# A Nanobody Against a Vibrio Phage Integrase SAM-like Protein, Swap by Swap

The target is a phage integrase SAM-like domain-containing protein from Vibrio.

Target sequence: MKIRPQETIREAIDKNVDFRKHTVAPSTLRADKSKAQKLKAYLPNRPVGEFTHSDIHDIVNKLHRRYKNKTINEYLSILRAVFKRAKRDGVIEIDPMEGIDNLSVVNLEPMPFEKSEIKKCTIHL

Starting binder, a nanobody numbered sequentially along the chain: QVQLQESGGGLVQAGGSLRLSCTASGRTFRTTSMGWFRQAPGKEREFVATVILSLGITDYADSVKGRFTISRDNAKNTVYLQMNSLKPEDTAVYYCAARVDTDDDSDEVFDYWGQGTQVTVSS

Modelled complex:
């Protein structure tokens, strides 16, 4: 295995956000930077290549204590992009995010009509 | 939408064990996580344990790691807290909680709460 300079997770997040300056509006970029800063608070600042599947589970647990699954999934998307780029660039060989799906989010459904309302309409016929 | 009923609390000597149960009823298919919290008199409610139902990922407060185990029986809509090596500091009312994650998120991390069961650990 080749020894390569190891980029930290926080540097990799910052590079991914900065790359988006070419494809998104300035207000979107500001929102992306704010979200990235919040995510960094939950990460040990270690080289990208030192992260394991178990480390990702620990990060999910930390986020789960504070955030709902929709927000956690947004943070997972950032991490997937980081590790995907790191693998493409040869910084890592194994993606620690492999096999980690988004957490469940339940969609709201419209309330059905009450059965008593339906029965009232039927009776008058 | 979800009602939670705890059981299994009681009085136990230090070093002993108890198993708490929490049974969910109502629209239980919407629940994404379940967990346990506790509150001692004069203290704030604190996190004890959770399980993320879809992934089976468990989490524990540092104060209970290695002593407490959360588990589930999906067929019975029940989660358990196995509490071993109990200490007087574990004395509290234990609450079961359920989490529903929707597009219309609230600020609350857990949405439904049981009424609690008393655990008392004597020295």
């Amino acid at each position: 295995m080749k020894i390569r300079p190891q980029e930290t997770i926080r540097e990799a997040i910052d590079k991914n956000v900065d790359f988006r300056k070419h494809t998104v509006a300035p207000s979107t970029l500001r929102a992306d930077k704010s979200k990235a800063q919040k995510l960094k608070a939950y990460l040990p600042n270690r080289p990208v290549g030192e992260f394991t599947h178990s480390d990702i589970h620990d990060i999910v647990n930390k986020l789960h204590r504070r955030y709902k699954n929709k927000t956690i999934n947004e943070y997972l998307s950032i991490l997937r992009a980081v590790f995907k780029r790191a693998k493409r660039d040869g910084v890592i060989e194994i993606d620690p995010m492999e096999g980690i799906d988004n957490l469940s989010v339940v969609n709201l459904e419209p309330m059905p009509f009450e059965k008593s309302e339906i029965k009232k309409c039927t009776i008058h016929l | 939408q979800v009602q939670l009923q705890e059981s299994g609390g009681g009085l136990v000597q230090a070093g002993g064990s108890l198993r708490l149960s929490c049974t969910a009823s109502g629209r239980t298919f919407r629940t994404t996580s379940m967990g346990w919290f506790r509150q001692a008199p004069g203290k704030e409610r604190e996190f004890v344990a959770t399980v993320i139902l879809s992934l089976g990922i468990t989490d524990y407060a540092d104060s209970v790691k290695g002593r407490f185990t959360i588990s589930r029986d999906n067929a019975k809509n029940t989660v358990y807290l196995q509490m071993n090596s109990l200490k007087p500091e574990d004395t509290a009312v234990y609450y079961c909680a359920a989490r529903v994650d929707t597009d219309d998120d609230s600020d609350e991390v857990f949405d439904y709460w049981g009424q609690g069961t008393q655990v008392t650990v004597s020295s």

Nothing here was measured in a laboratory; the structures and the effects on binding are all computational predictions.

## T to S at position 32, T to I at position 58, T to V at position 102

The first candidate changes three threonines in the binder, one in each CDR loop. T32 in CDR1 rests against the target's S104. T58 in CDR2 forms a backbone hydrogen bond to the target's N61. T102 in CDR3 lies against the target's L108.

Together, these swaps in the binder are predicted to produce tighter binding than the starting sequence. S32 now hydrogen-bonds to N69, I58 keeps the backbone bond to N61, and V102 stays against L108 while its backbone bonds to K68. Valine is more nonpolar than threonine, which probably suits L108, but the three effects cannot be separated. All three swaps are carried forward in the new parent sequence.

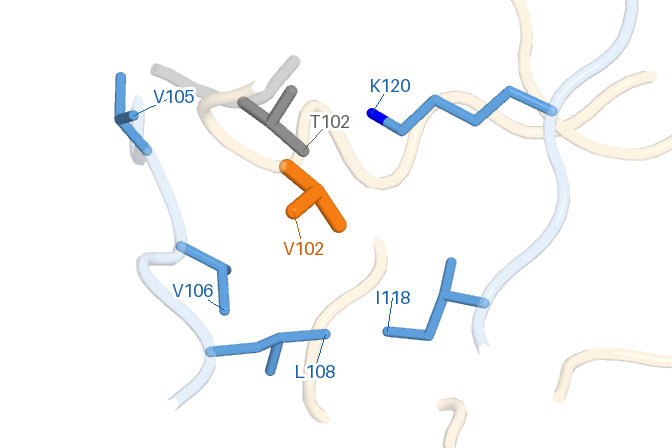
Close-up of T to V at position 102, with the old side chain in gray, the new one in orange, and target residues V105, V106, L108, I118 and K120 in blue. Here and below, any dashes link polar atoms that lie close in one sampled model; the text goes by what most predictions agree on, which may be fewer bonds.

## S to L at position 33, D to E at position 101

S33, in CDR1, hydrogen-bonds to the target's H64. D101, in CDR3, sits against K68 and N69, its side chain bonds to the backbone of N69, and its own backbone pairs with that of V106.

This pair of swaps within the binding region of the binder is predicted to disfavor binding to the target strongly. The model finds no reliable placement for the candidate, so no new contacts can be read. Leucine cannot replace serine's side-chain hydrogen bond, a likely cost, though the share owed to the longer E101 is unknown. The parent sequence stays.

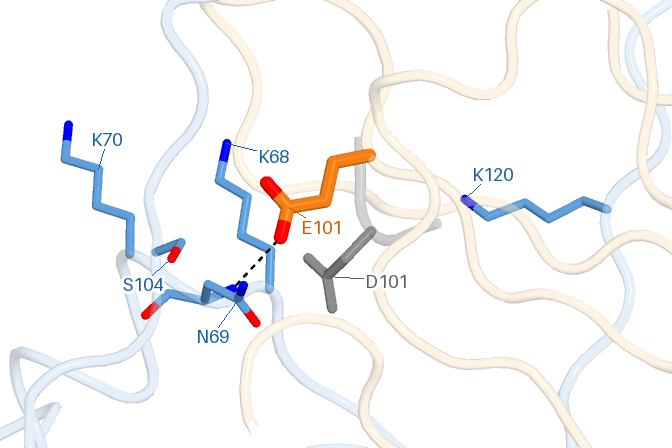
Close-up of D to E at position 101, with target residues K68, N69, K70, S104 and K120.

## D to L at position 59

D59, in CDR2, touches the target's N61 and forms a salt bridge with its R65. This candidate makes a single swap, to leucine.

Carrying L59, the binder is probably a much weaker binder than the parent sequence. Its docked position is too uncertain to interpret. The likely reason is charge: leucine is neutral and nonpolar, so it cannot answer the positive R65. D59 is kept.

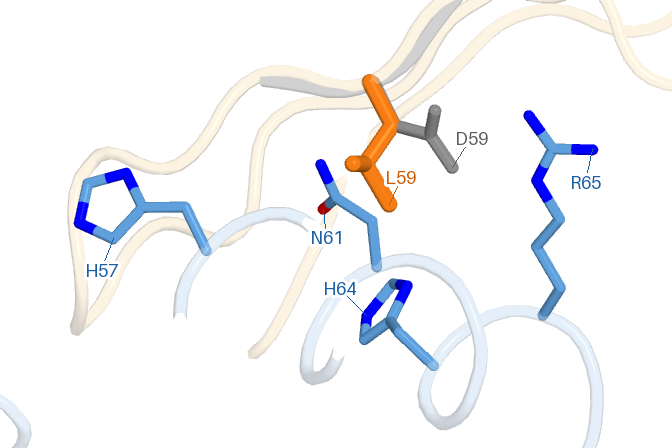
Close-up of D to L at position 59, the variant laid onto the earlier design's pose, with target residues H57, N61, H64 and R65.

## I to L at position 52, I to V at position 57, R to L at position 99

Two CDR2 isoleucines and a CDR3 arginine change here. I52 rests on the target's H64, and I57 on H57 and V60. R99 also lies against H64, while its side chain hydrogen-bonds to the backbone of H64 and Y67 and to N69.

With these three swaps, binding is predicted to weaken greatly, and the model offers no trustworthy pose. The isoleucine swaps are mild in character, whereas leucine at 99 gives up both a positive charge and all hydrogen-bonding ability. That makes R99 the likelier source of the loss, but nothing here isolates it. None of the swaps is kept.

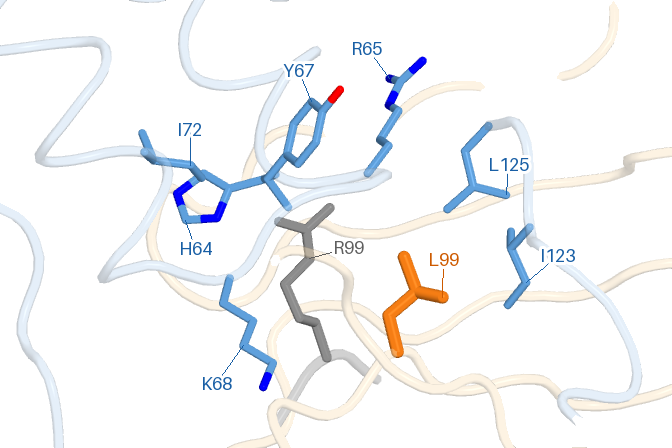
Close-up of R to L at position 99, with target residues H64, R65, Y67, K68, I72, I123 and L125.

## D to N at position 59, D to S at position 103

D59 returns, this time becoming asparagine, which is close in size but uncharged. D103, in CDR3, forms a salt bridge with the target's K70 and a backbone pairing with V106; it becomes serine.

Binding of the binder after this pair of swaps is predicted to be far worse than that of the parent sequence. Again the modelled complex is not dependable enough to show what N59 and S103 touch. Each swap removes a negative charge that faced a positive target residue, which probably hurts, although the two losses cannot be apportioned. Both aspartates stay.

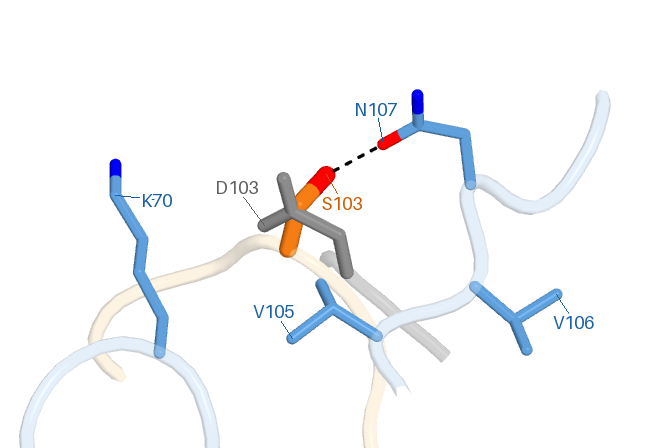
Close-up of D to S at position 103, with target residues K70, V105, V106 and N107.

## I to T at position 57

I57, in CDR2, nestles against the target's H57 and V60. Threonine is smaller and more polar.

This swap in the binder is predicted to produce looser binding than the parent sequence. T57 gains a hydrogen bond to H57 but gives up V60, and elsewhere V109 loses its contact with R66. The new polar bond probably does not repay the lost nonpolar contact. I57 remains.

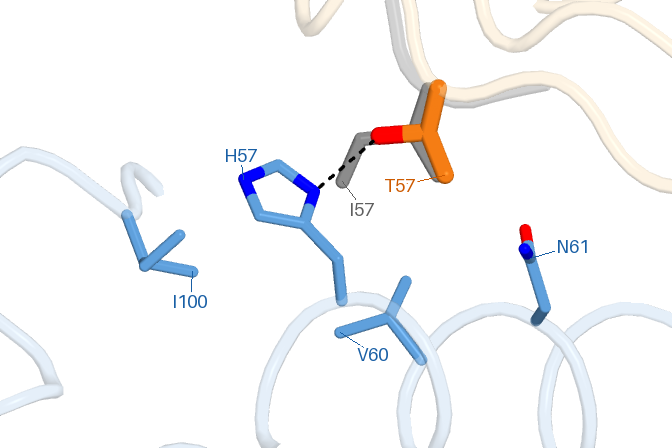
Close-up of I to T at position 57, with target residues H57, V60, N61 and I100.

## D to G at position 59, D to Y at position 103, S to P at position 106

D59 still bridges to the target's R65, and D103 to its K70. S106, also in CDR3, makes only slight contact with K68.

These swaps within the binding region of the binder are predicted to disfavor binding to the target. G59 keeps only a trace of contact with N61, and its salt bridge is gone. Y103 lies across K70 and V105 and keeps the backbone pairing with V106, while P106 changes little at K68. D111 gains a salt bridge with K68 as D104 loses one. The missing charge opposite R65 is a probable cost, though three swaps came together. The parent sequence is unchanged.

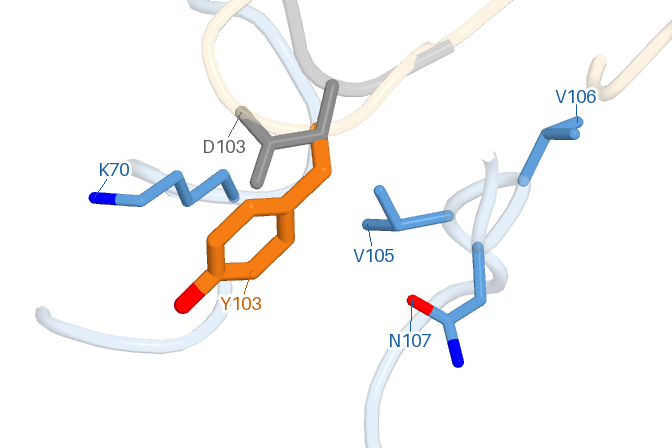
Close-up of D to Y at position 103, with target residues K70, V105, V106 and N107.

## V to D at position 102

V102, in CDR3, sits against the target's L108, and its backbone bonds to K68. This candidate puts a charged aspartate there.

Carrying D102, the binder is probably a much weaker binder than the parent sequence. D102 only grazes V106; the contact with L108 and the backbone bond to K68 both disappear. A charged side chain is likely a poor match for this nonpolar patch. V102 stays.

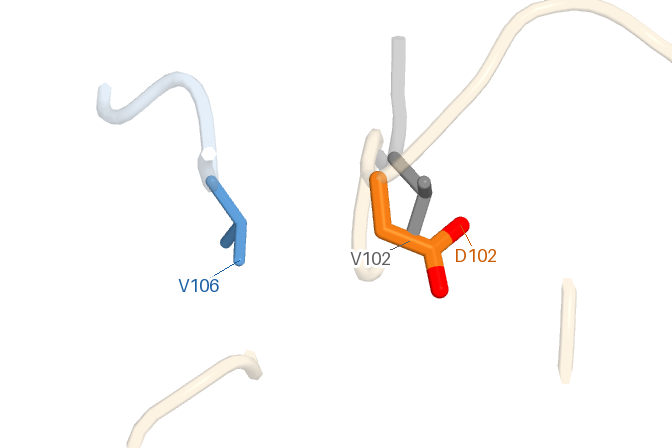
Close-up of V to D at position 102, the old binder laid onto the new pose, with target residue V106.

## I to M at position 52, V to W at position 109

I52, in CDR2, rests on the target's H64. V109, in CDR3, lies against R66. Methionine is flexible, and tryptophan is far larger than valine.

With these two swaps, binding is predicted to weaken greatly. No pose is firm enough to reveal the new contacts. Tryptophan's bulk may not fit where valine sat, but M52 could share the blame. Both original residues are retained.

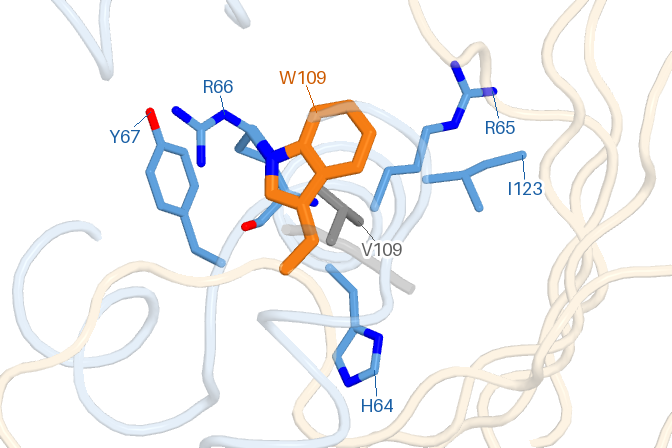
Close-up of V to W at position 109, with target residues H64, R65, R66, Y67 and I123.

## R to H at position 99, D to Q at position 111

R99 still bonds to the backbone of H64 and Y67 and to N69. D111, near the end of CDR3, has no lasting contact with the target in the parent sequence.

Binding of the binder after this pair of swaps is predicted to be far worse than that of the parent sequence, and the modelled position is again unreliable. Histidine is shorter than arginine and often uncharged, so it probably cannot maintain the same set of bonds. Q111 was not tested alone. Neither swap is adopted.

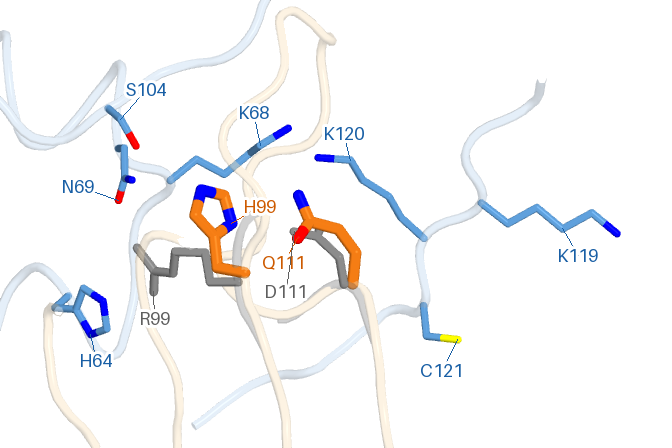
Close-up of R to H at position 99 and D to Q at position 111, the variant laid onto the earlier design's pose, with target residues H64, K68, N69, S104, K119, K120 and C121.

## T to N at position 50, V to L at position 102

T50, in CDR2, has a marginal contact with the target's H64. V102 again sits against L108, with its backbone bonded to K68.

This pair of swaps in the binder is predicted to produce binding equivalent to that of the parent sequence. N50 touches H64 as lightly as before. L102 keeps both earlier contacts and adds V106, while V109 loses R66. Leucine is also nonpolar, which probably explains why it is tolerated here. With no clear gain, the parent sequence stands.

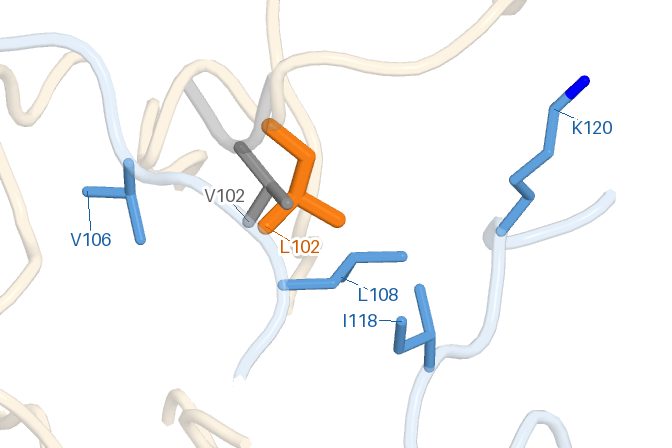
Close-up of V to L at position 102, with target residues V106, L108, I118 and K120.

## D to N at position 111

D111 changes again, now alone and to asparagine, which removes the charge but nearly preserves the size. The aspartate has no lasting contact with the target.

This swap within the binding region of the binder is predicted to favor binding to the target. N111 makes no lasting contact either. Elsewhere, L55 reaches I100 and V109 loses R66. These contacts do not clearly explain the gain. N111 is carried forward in the new parent sequence.

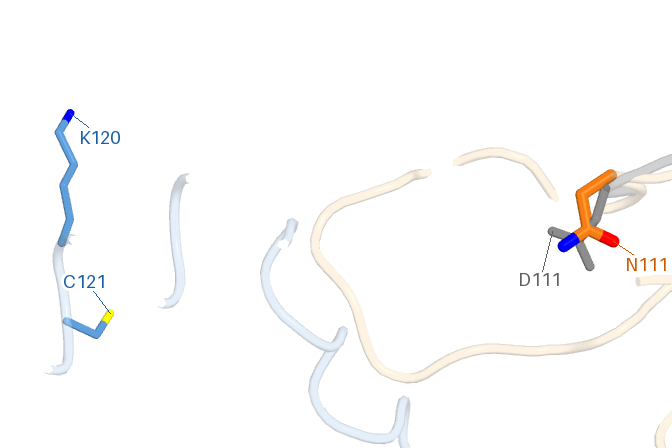
Close-up of D to N at position 111, with target residues K120 and C121.

## R to S at position 30, I to T at position 58, D to E at position 101

R30, in CDR1, lies against the target's V106. I58 makes its backbone bond to N61. D101 has its contacts with K68 and N69 and its backbone pairing with V106.

Carrying all three swaps, the binder is probably a much weaker binder than the parent sequence. S30 loses its hold on the target, while T58 keeps the backbone bond. E101 still bonds to the backbone of N69 but loses K68 and the pairing with V106. Glutamate keeps the charge but is longer, so aspartate's size may matter here. The swaps are dropped together.

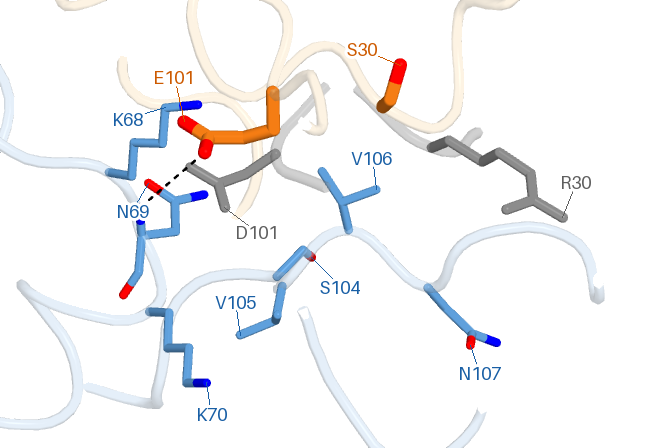
Close-up of D to E at position 101 and R to S at position 30, with target residues K68, N69, K70, S104, V105, V106 and N107.

## E to N at position 108, F to I at position 110

Both residues lie late in CDR3. E108 has slight contact with the target's K68, and F110 rests on H64.

With these two swaps, binding is predicted to improve. The binder shifts on the target: N108 now meets K119 and K120, and I110 meets F113 and E117. F37 and T50 both reach L125, though V102 loses its backbone bond to K68. Nonpolar I110 probably suits F113, but the credit belongs to the pair. Both swaps are carried forward.

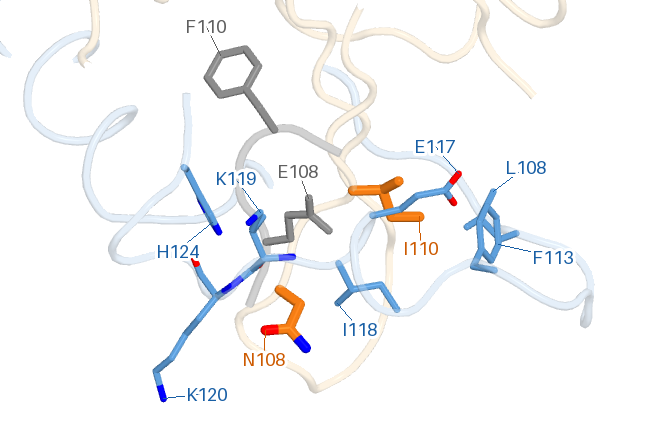
Close-up of E to N at position 108 and F to I at position 110, the old binder laid onto the new pose, with target residues L108, F113, E117, I118, K119, K120 and H124.

## D to S at position 101, V to P at position 102, I to L at position 110

In the parent sequence, D101 bonds to both the backbone and the side chain of N69 and pairs with the backbone of V106. V102 sits against L108, and I110 against F113 and E117.

Binding of the binder after these swaps is predicted to be far worse than that of the parent sequence. The binder shifts again. S101 keeps its bond to the backbone of N69 but loses the other two, P102 merely brushes K68, and L110 finds no stable partner. The lost nonpolar contacts probably contribute, in unknown proportion. All three original residues stay.

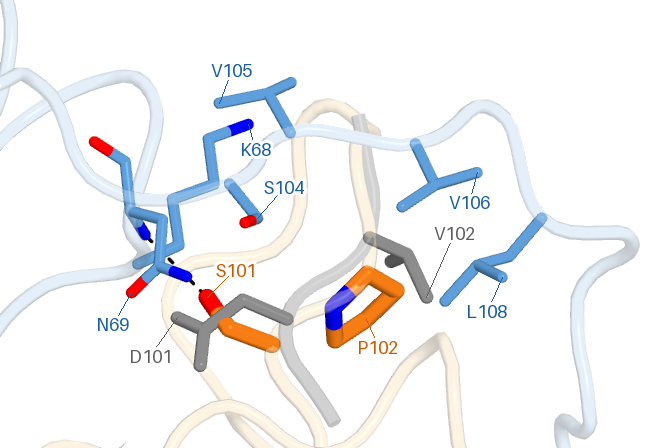
Close-up of D to S at position 101 and V to P at position 102, with target residues K68, N69, S104, V105, V106 and L108.

## R to S at position 30

R30, in CDR1, touches the target's V106 and L108. Here its swap to serine is tested alone.

This swap in the binder is predicted to produce binding equivalent to that of the parent sequence. S30 keeps V106 and loses L108. Arginine's charge has no opposite charge to meet among these contacts, which probably makes it dispensable. R30 is retained.

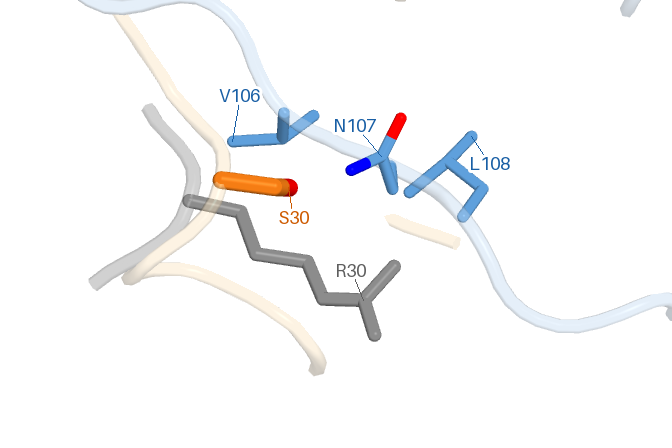
Close-up of R to S at position 30, with target residues V106, N107 and L108.

The best design overall therefore carries S32, I58, V102, N108, I110 and N111, and it is predicted to bind far better than the starting sequence.

Final binder: QVQLQESGGGLVQAGGSLRLSCTASGRTFRTSSMGWFRQAPGKEREFVATVILSLGIIDYADSVKGRFTISRDNAKNTVYLQMNSLKPEDTAVYYCAARVDVDDDSDNVINYWGQGTQVTVSS

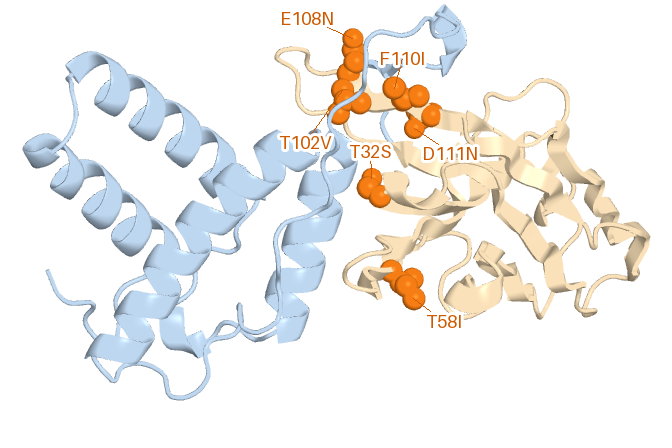
The whole final complex, with the target in pale blue, the binder in pale orange, and the side chains that differ from the start as orange spheres.

## What this target wants from a binder

The predictions favor a negative charge at position 59, opposite the target's R65. Leucine alone is far worse there, and asparagine and glycine both appear in losing groups. They also favor aspartate at 101, beside N69 and V106; glutamate and serine fare badly, though always in company. Aspartate at 103, facing K70, looks useful on similar, unisolated evidence.

Arginine at 99 reaches H64, Y67 and N69, and both groups that replace it lose heavily. Position 57 wants a nonpolar side chain against V60, since threonine alone is worse. Position 102 wants one against L108: valine and leucine serve, while aspartate is strongly disfavored.

Late in CDR3, asparagine at 108 and isoleucine at 110 are favored as a pair. Asparagine at 111 helps alone, for reasons the contacts leave open. Position 30 tolerates serine. The main things to avoid are removing the charge at 59, adding charge at 102, and giving up nonpolar contact at 57. Large side chains at 109 also deserve caution, though tryptophan was never tried there alone.